# Mutating an antibody Fv against an HMA domain

The surface this antibody Fv covers is a glutamate-rich, mostly helical face of an HMA domain-containing protein from Actinomycetes.

Target: MTTTVNVAGMTCGHCVSSVKEELAEVPGVTAVDVDLHSGGVSPVTIESSRELAPAEITEAVAEAGYSVA

Starting design: VH: EVQLVESGGGLVQPGGSLRLSCSASGFIFSIHRMHWVRQVPGKGLVWISFTNLFGSNTAYADSVRGRFIISRDNAKNTLYLEMNNLRGEDTAVYYCARGQQRAFDWGQGTLVTVSS VL: DIQLTQSPDSLAVSLGERATINCKSSQSLAGRDPEIQRLNWYQQRPGQPPRLLIHWGDIRASGVPDRFSGSGFGTDFTLTITSLQAEDVAIYYCQQSLTRPSTFGQGTKLEIK

The predicted pose of the binder on its target:
């Protein structure tokens, strides 16, 4: 299954790595791709073996230090 | 600004129970992982418990597992720690902490003293 | 559990001088991306809660003066304080955030000589 969310606040490679790591720890997530738009809103594509609750994604992005737009 | 205010500490006898509260403001509480960390006076910091945003995934240090229960009420922006069967070694300042980039933002702490 | 050992347990440093505090981990603290080292540093001044200084091994938290710096990777980490000031008297803790339970070093007490 594929879910795309827009993430605000990412500016650098450490930001991308942080978001990827937190999302990868959500049960069922198999891949994460970040299309970084520094200083703006960056699309994040999440592949998973199950349907993800929006709140699970929001929590992981918040823990990484950013926000879902 | 992030603010975390703990309450409910006090003096309790061994074997007793106590419930701590942590009131949160300055951020969206319902989407953040929350922790309890304690510090014996004059000693170091020891993590004791964690909960996810739902309260559905929790973890405990071995020293408190089975005796302490972490919970949260997202409608009230409040984190709780129910402490049962308290022992002398549970005497500490208890800090509420917000997880952020796997680091902590800390409250001011509340003192729990377990003494006969 | 990941064990963290700080050294020294205490040190005294003259005002304006450099203080160095080490933290050794029982296993590597590199995240899934090795650019992220899951080691944080906190300052705890007397009578106050801990304050985050450094996260990800070497990134200063907002509002932290640049005289504080973190370095290291894997298992060996260092907090350096240059131009030591009176308000830097505190206990400093390292913390690993790679695995649960998250663990802390035993603390290093910094005093003015």
């Amino acid at each position: 299954m594929t879910t795309t969310v827009n993430v605000a606040g990412m500016t650098c490679g450490h930001c991308v790595s942080s978001v990827k790591e937190e999302l990868a720890e959500v049960p069922g997530v198999t891949a994460v791709d970040v299309d970084l738009h520094s200083g703006g809103v960056s699309p994040v594509t999440i592949e998973s073996s199950r349907e993800l609750a929006p709140a699970e994604i929001t929590e992981a992005v918040a823990e990484a230090g950013y926000s879902v737009a | 600004e992030v603010q975390l205010v703990e309450s409910g500490g006090g003096l309790v006898q061994p074997g007793g129970s106590l419930r701590l509260s942590c009131s949160a403001s300055g951020f969206i509480f319902s989407i953040h992982r929350m922790h309890w960390v304690r510090q014996v006076p004059g000693k170091g910091l020891v993590w004791i418990s964690f909960t996810n945003l739902f309260g559905s995934n929790t973890a405990y240090a071995d020293s408190v597992r089975g005796r302490f229960i972490i919970s949260r009420d997202n409608a009230k922006n409040t984190l709780y720690l129910e402490m049962n069967n308290l022992r002398g070694e549970d005497t500490a300042v208890y800090y509420c902490a917000r997880g952020q980039q796997r680091a902590f933002d800390w409250g001011q702490g509340t003192l729990v003293t377990v003494s006969s | 559990d990941i064990q963290l050992t700080q050294s020294p347990d205490s040190l005294a440093v003259s005002l304006g001088e450099r203080a160095t505090i080490n933290c050794k981990s029982s296993q590597s603290l590199a995240g899934r991306d090795p650019e992220i080292q899951r080691l944080n540093w906190y300052q705890q001044r007397p009578g106050q809660p801990p304050r985050l200084l450094i996260h990800w091994g070497d990134i200063r938290a907002s509002g932290v003066p640049d005289r504080f710096s973190g370095s290291g990777f894997g298992t060996d980490f260092t907090l350096t304080i240059t131009s030591l000031q009176a308000e830097d008297v505190a206990i400093y803790y390292c913390q690993q955030s790679l695995t649960r339970p998250s663990t802390f070093g035993q603390g290093t007490k910094l005093e003015i000589k």

Every structure and binding outcome here is computed, and none has been tested by experiment. Numbering is sequential along each chain. Binder residues carry VH or VL, and unlabelled residues belong to the target.

At the start, VL lies along the helix bearing H14, S17, S18 and E21. VH covers the stretch from A55 to G65 and reaches across to E22 and E25.

## Round 1: VH L to S at position 53

Predicted binding is examined for the serine variant, and the result is a gain over the starting design. In CDR-H2, leucine packs on A55 and E59 and hydrogen-bonds to E59 through its backbone. Serine gives up A55 but adds a side-chain hydrogen bond to E59, suggesting that a hydroxyl suits this acidic neighbour. The mutation enters the running best.

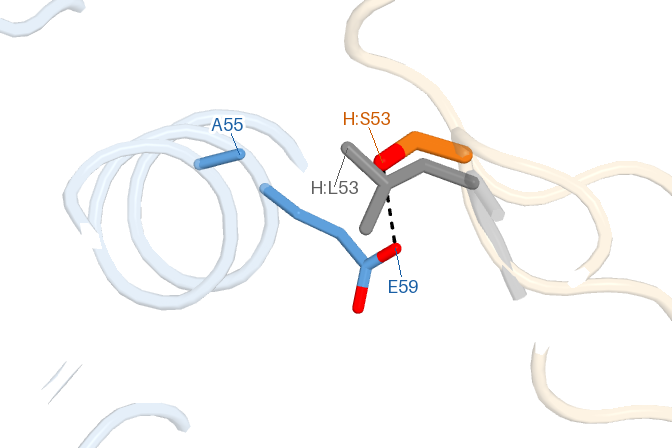
VH L to S at position 53 beside A55 and E59, with the old side chain gray, the new one orange and target residues blue. These views use one predicted model apiece and draw its polar contacts as dashes; the text counts only contacts that most of the models share.

## Round 2: VH R to N at position 33

Asparagine here likely makes the Fv a far looser binder than the running best. The CDR-H1 arginine forms salt bridges with E22 and E59, whereas the short, neutral amide only hydrogen-bonds to E63. The pose shifts, and new contacts elsewhere come at the expense of VH I31 and VH H32 packing on A62. Arginine stays.

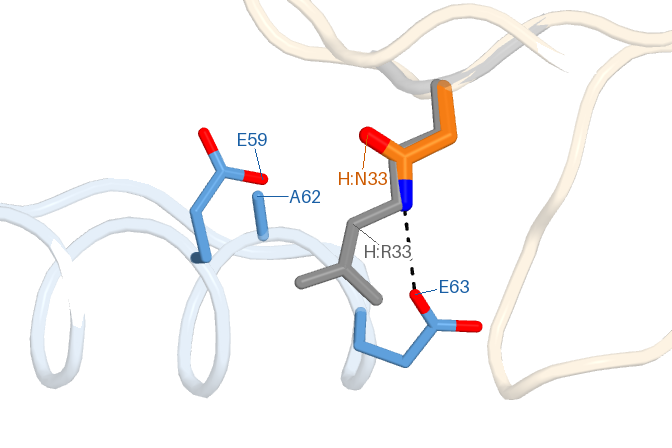
VH R to N at position 33 near E59, A62 and E63, with the old binder laid onto the new pose.

## Round 3: VL G to R at position 31

Modelling this CDR-L1 mutation suggests poorer binding. Glycine only grazes E21, while arginine packs on it and forms a salt bridge with E25. However, VL R32 loses its packing on E21 and A24, and VL I36 loses S17. The disturbance to its neighbours apparently outweighs the new charge pair, so glycine stays.

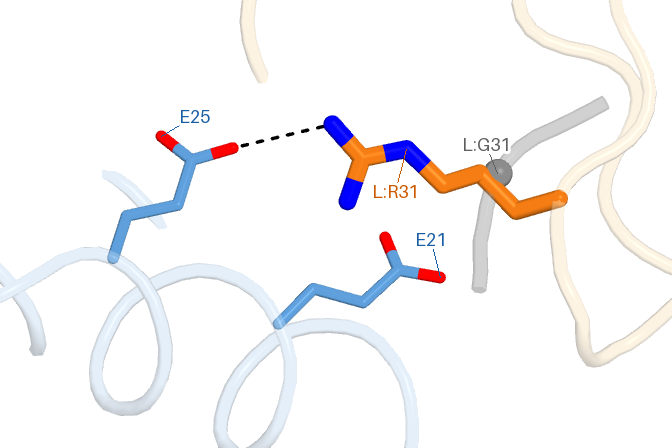
VL G to R at position 31, with E21 and E25.

## Round 4: VH Q to K at position 101

The predicted verdict on the lysine variant is an equivalent binder. This CDR-H3 position loses its hydrogen bond and packing with A64, but keeps its backbone-to-backbone bond with E63 and its packing on G65. What remains seems to suffice. With nothing gained, glutamine stays.

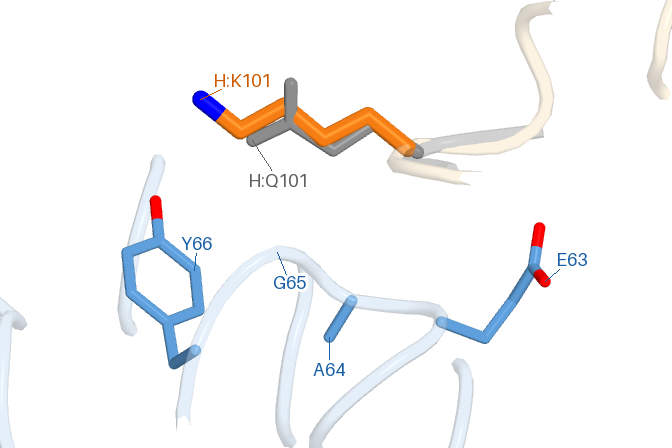
VH Q to K at position 101, with E63, A64, G65 and Y66.

## Round 5: VH S to G at position 53

Computed binding for the glycine variant shows a loss relative to the running best. The backbone bond to E59 survives, but the side-chain hydrogen bond and packing disappear. Serine therefore seems to offer more than small size, and it is retained.

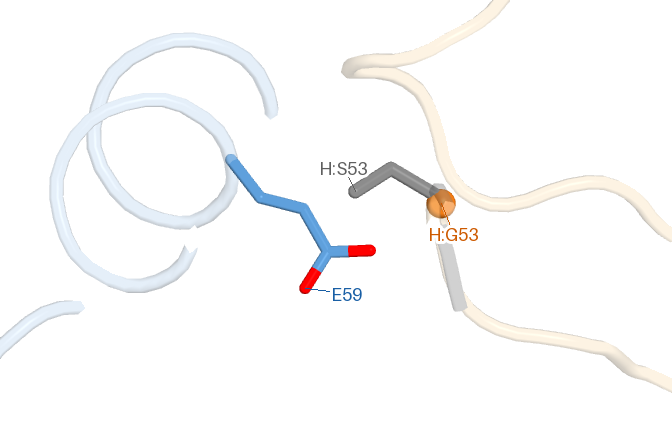
VH S to G at position 53, with E59.

## Round 6: VH S to A at position 53, VL R to W at position 32 and VL R to L at position 38

These mutations likely make a much looser binder. VH A53 lacks the hydroxyl that bonds to E59. VL W32 keeps the backbone bond to E21 and packs on K20 and A24, while VL L38 gives up the salt bridge with E21. VH R102 also loses its backbone bond to E63. Removing positive charge from an acidic interface is a plausible cause, though no mutation is isolated. None is kept.

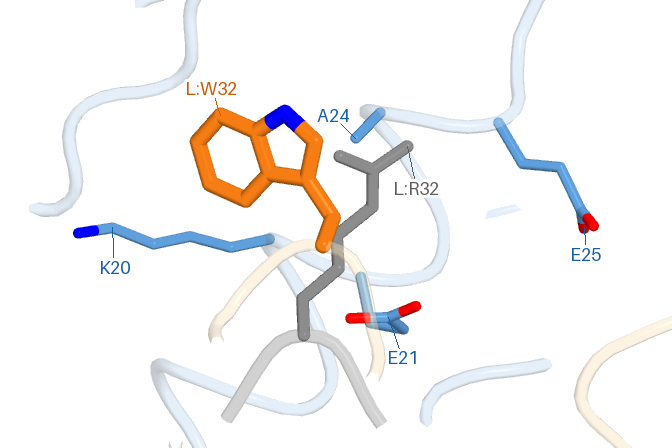
VL R to W at position 32, with K20, E21, A24 and E25.

## Round 7: VH R to S at position 33, N to L at position 52 and S to A at position 53

Modelling this combination suggests far poorer binding. VH S33 trades the salt bridges with E22 and E59 for a hydrogen bond to E63, and VH A53 loses the side-chain bond to E59. New packing by VH L52 on E59 and a salt bridge from VL R100 to E63 do not appear to compensate. The pattern echoes round 2, and the set is dropped.

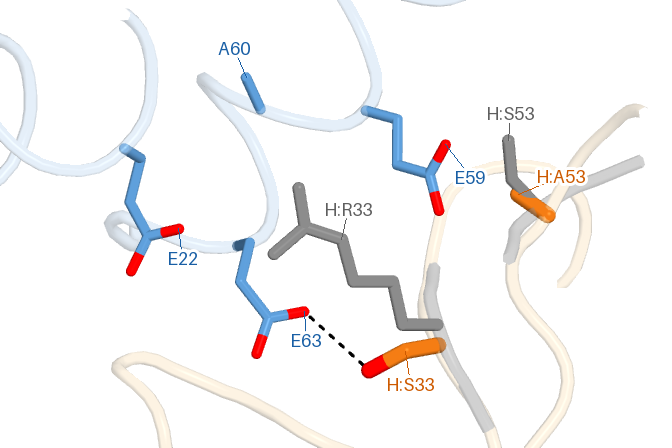
VH R to S at position 33 and S to A at position 53, with E22, E59, A60 and E63.

## Round 8: VH R to I at position 102, VL I to G at position 36 and VL R to L at position 38

The predicted verdict is a severely impaired binder. The original arginines pair with E21, E22 and E25, and VL I36 packs on S17. The variant cannot be placed reliably on the target, so its contacts are unknown, but lost charge pairing is a reasonable suspect. The running best stands.

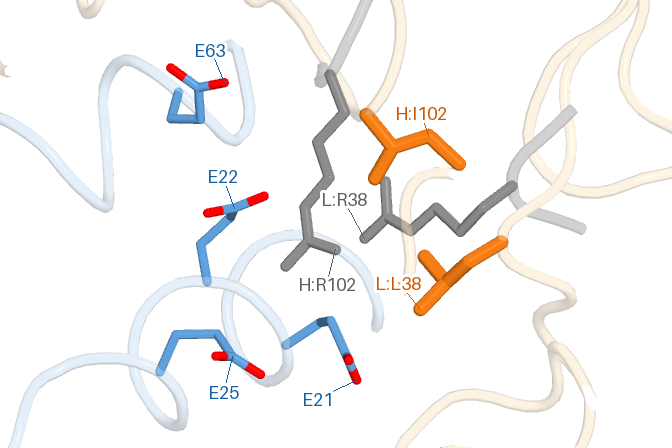
VH R to I at position 102 and VL R to L at position 38, with E21, E22, E25 and E63.

## Round 9: VH S to R at position 53, F to L at position 54 and R to L at position 102

Predicted binding for this variant shows a large loss. The mutations replace the hydroxyl that bonds to E59, the ring resting on A55 and the arginine pairing with E22 and E25. No trustworthy pose emerges to show which matters most, and all are discarded.

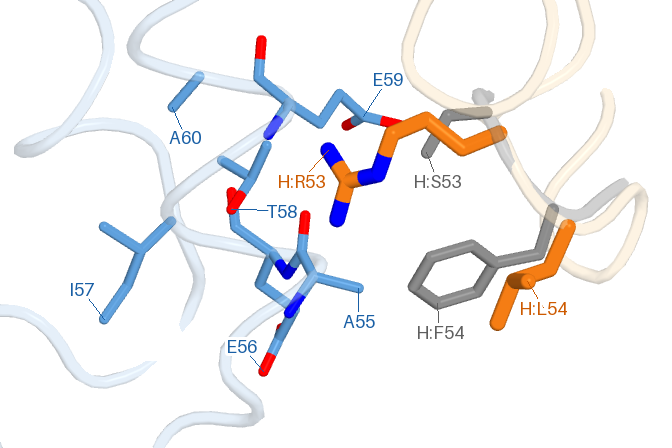
VH S to R at position 53 and F to L at position 54 beside A55 through A60, with the variant laid onto the earlier design's pose.

## Round 10: VH R to S at position 102, VL D to N at position 33 and VL W to Q at position 56

Together these likely make a looser binder. VH S102 only brushes E22 and E63, leaving no salt bridges. VL N33 keeps the hydrogen bond to S17 and adds a backbone bond to E21. In CDR-L2, VL Q56 hydrogen-bonds to S18 but lacks tryptophan's broad packing on H14 and S18. The added bonds seem a poor exchange, and nothing carries forward.

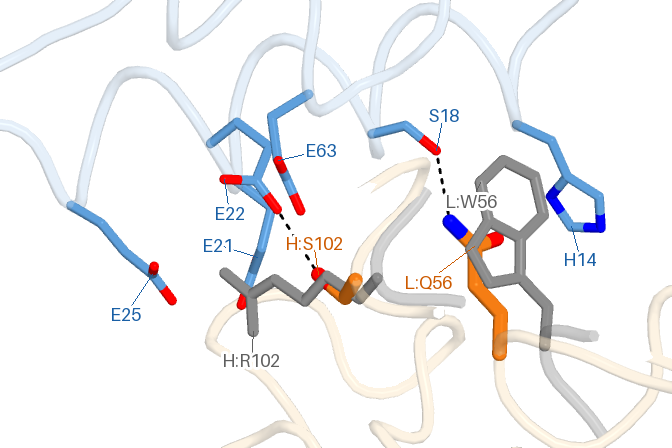
VH R to S at position 102 and VL W to Q at position 56, with H14, S18, E21, E22, E25 and E63.

## Round 11: VH N to S at position 52

Modelling this mutation suggests essentially unchanged binding. Both small polar residues sit at the fringe of E59, so little seems at stake, although VL R32 loses its packing on A24. Asparagine stays.

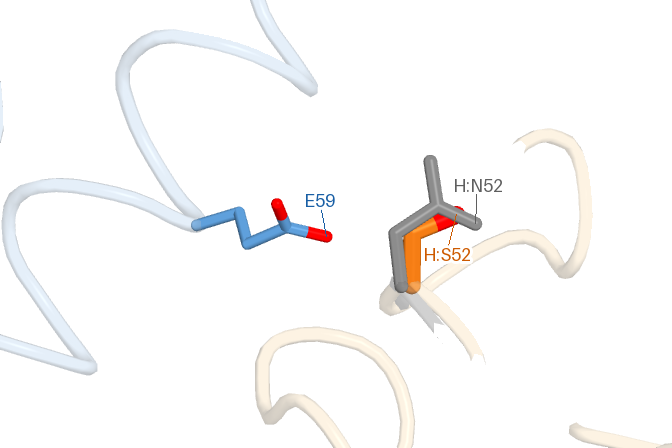
VH N to S at position 52, with E59.

## Round 12: VH Q to V at position 100 and VL E to I at position 35

The predicted verdict on this pair is an improved binder. VH V100, like glutamine, only skims A62, E63 and G65. VL E35 has little contact with H14, whereas isoleucine packs on it and bonds to it through the backbone. VL I36 also gains packing on S18, and VL I59 on H14. Closer nonpolar contact around H14 may explain the gain, but neither mutation is tested alone. Both join the running best.

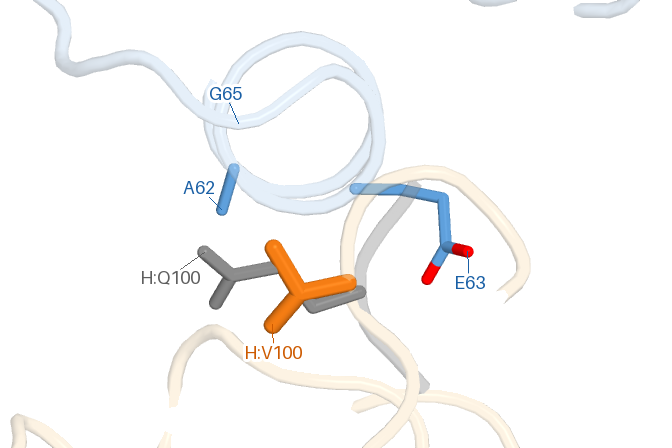
VH Q to V at position 100, with A62, E63 and G65.

## Round 13: VH R to H at position 102

Computed binding for the histidine variant falls below the running best. Arginine now forms salt bridges with E21, E22 and E25 and a backbone bond to E63. Histidine, shorter and mostly neutral, only hydrogen-bonds to and packs on E22, while VL R38 switches from E22 to E25. The glutamate cluster appears to need arginine's reach and charge, so it stays.

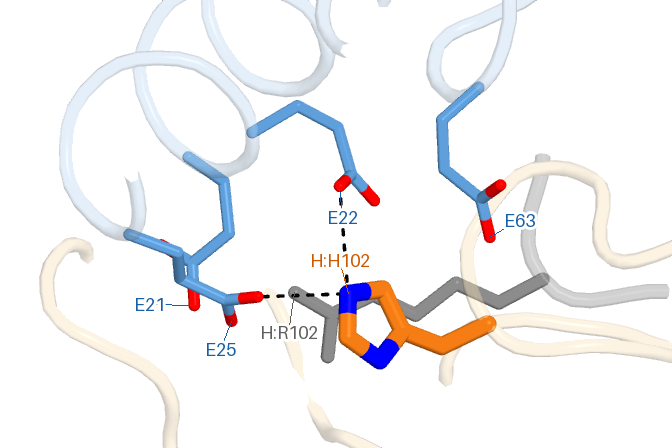
VH R to H at position 102, with E21, E22, E25 and E63.

## Round 14: VH V to Y at position 100

Tyrosine likely makes the binder neither tighter nor looser. Where valine makes only glancing contact, tyrosine packs on G65 and hydrogen-bonds to its backbone. The contacts do not explain why this brings no gain. Valine stays.

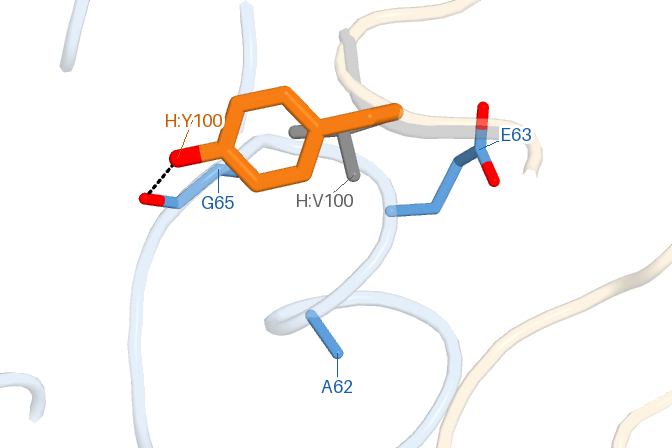
VH V to Y at position 100, with A62, E63 and G65.

## Round 15: VH H to Y at position 32, G to S at position 99 and Q to R at position 101

Modelling these mutations suggests better binding. VH Y32 packs on A62 as histidine does, and VH S99 adds a hydrogen bond to E63, which glycine hardly reaches. VH R101 keeps the backbone bond with E63 and hydrogen-bonds to the backbone of G65 instead of A64. VH R33 also gains a salt bridge with E63. Fuller engagement of that glutamate may be the reason, though credit belongs to the set, which is carried forward.

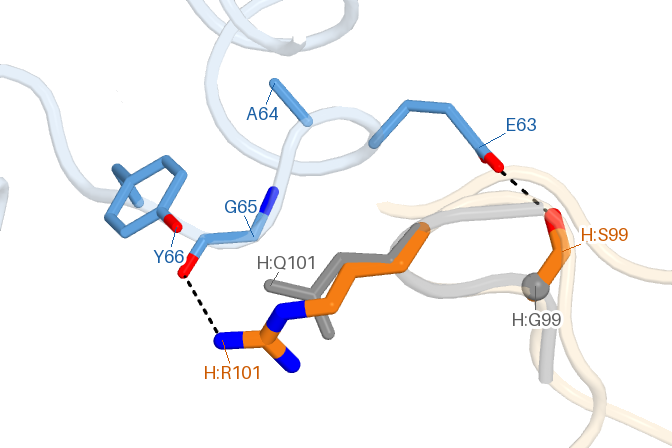
VH Q to R at position 101 and G to S at position 99, with E63, A64, G65 and Y66.

## Round 16: VL D to G at position 33

The predicted verdict on the glycine variant is an impaired binder. Aspartate hydrogen-bonds to and packs on S17, while glycine makes no lasting contact. VL I59 also loses H14, although VL I35 gains G13 and VH R102 packs on E21. Even against an acidic target, a carboxylate seems useful where it faces a hydroxyl. Aspartate stays.

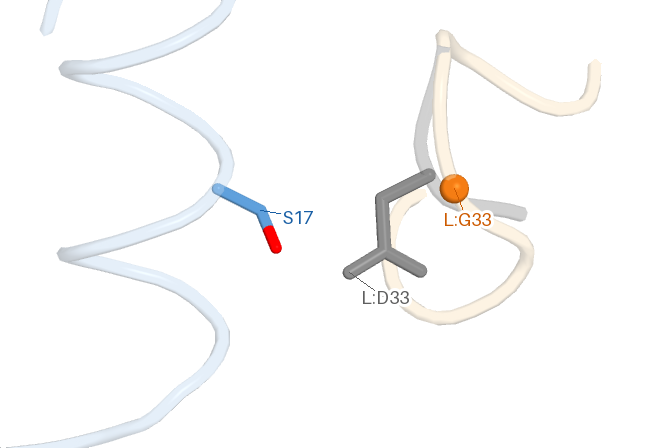
VL D to G at position 33, with S17.

## The resulting design

The overall best comes from round 15 and is predicted to bind far better than the start, with a confidently modelled interface. It carries VH Y32, S53, S99, V100 and R101, together with VL I35.

Final design: VH: EVQLVESGGGLVQPGGSLRLSCSASGFIFSIYRMHWVRQVPGKGLVWISFTNSFGSNTAYADSVRGRFIISRDNAKNTLYLEMNNLRGEDTAVYYCARSVRRAFDWGQGTLVTVSS VL: DIQLTQSPDSLAVSLGERATINCKSSQSLAGRDPIIQRLNWYQQRPGQPPRLLIHWGDIRASGVPDRFSGSGFGTDFTLTITSLQAEDVAIYYCQQSLTRPSTFGQGTKLEIK

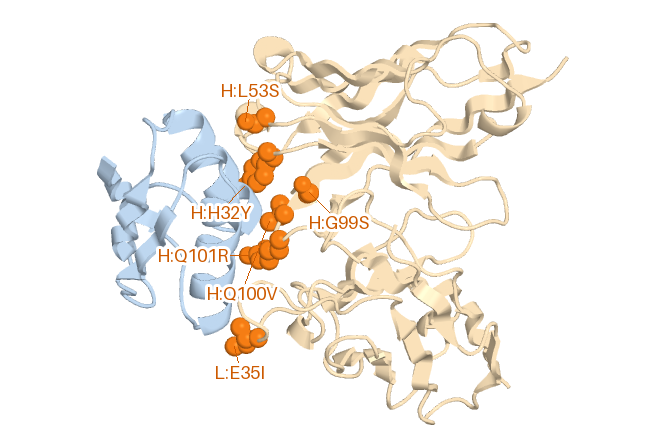
The final complex, with the target pale blue, the binder pale orange and side chains that differ from the start as orange spheres.

## What this target wants

The predictions favor long, positive side chains facing the glutamates: VH R33 against E22, E59 and E63, and VH R102 against E21, E22 and E25. VL R38 probably helps, though it is never mutated alone. Small polar residues suit the sites beside them, with VH S53 bonding to E59, VL D33 to S17 and, on evidence from a combination, VH S99 to E63.

Nonpolar and aromatic packing appears to suit the ends of the site, with VL I35, I36 and W56 around H14 to S18, and VH I31, Y32 and F54 around A55 to A62. VH positions 52, 100 and 101 tolerate the single substitutions tried.

The predictions argue against replacing the central arginines, stripping hydrogen-bonding side chains down to glycine, or adding bulk at VL position 31, where even a new salt bridge does not make up for the packing lost nearby.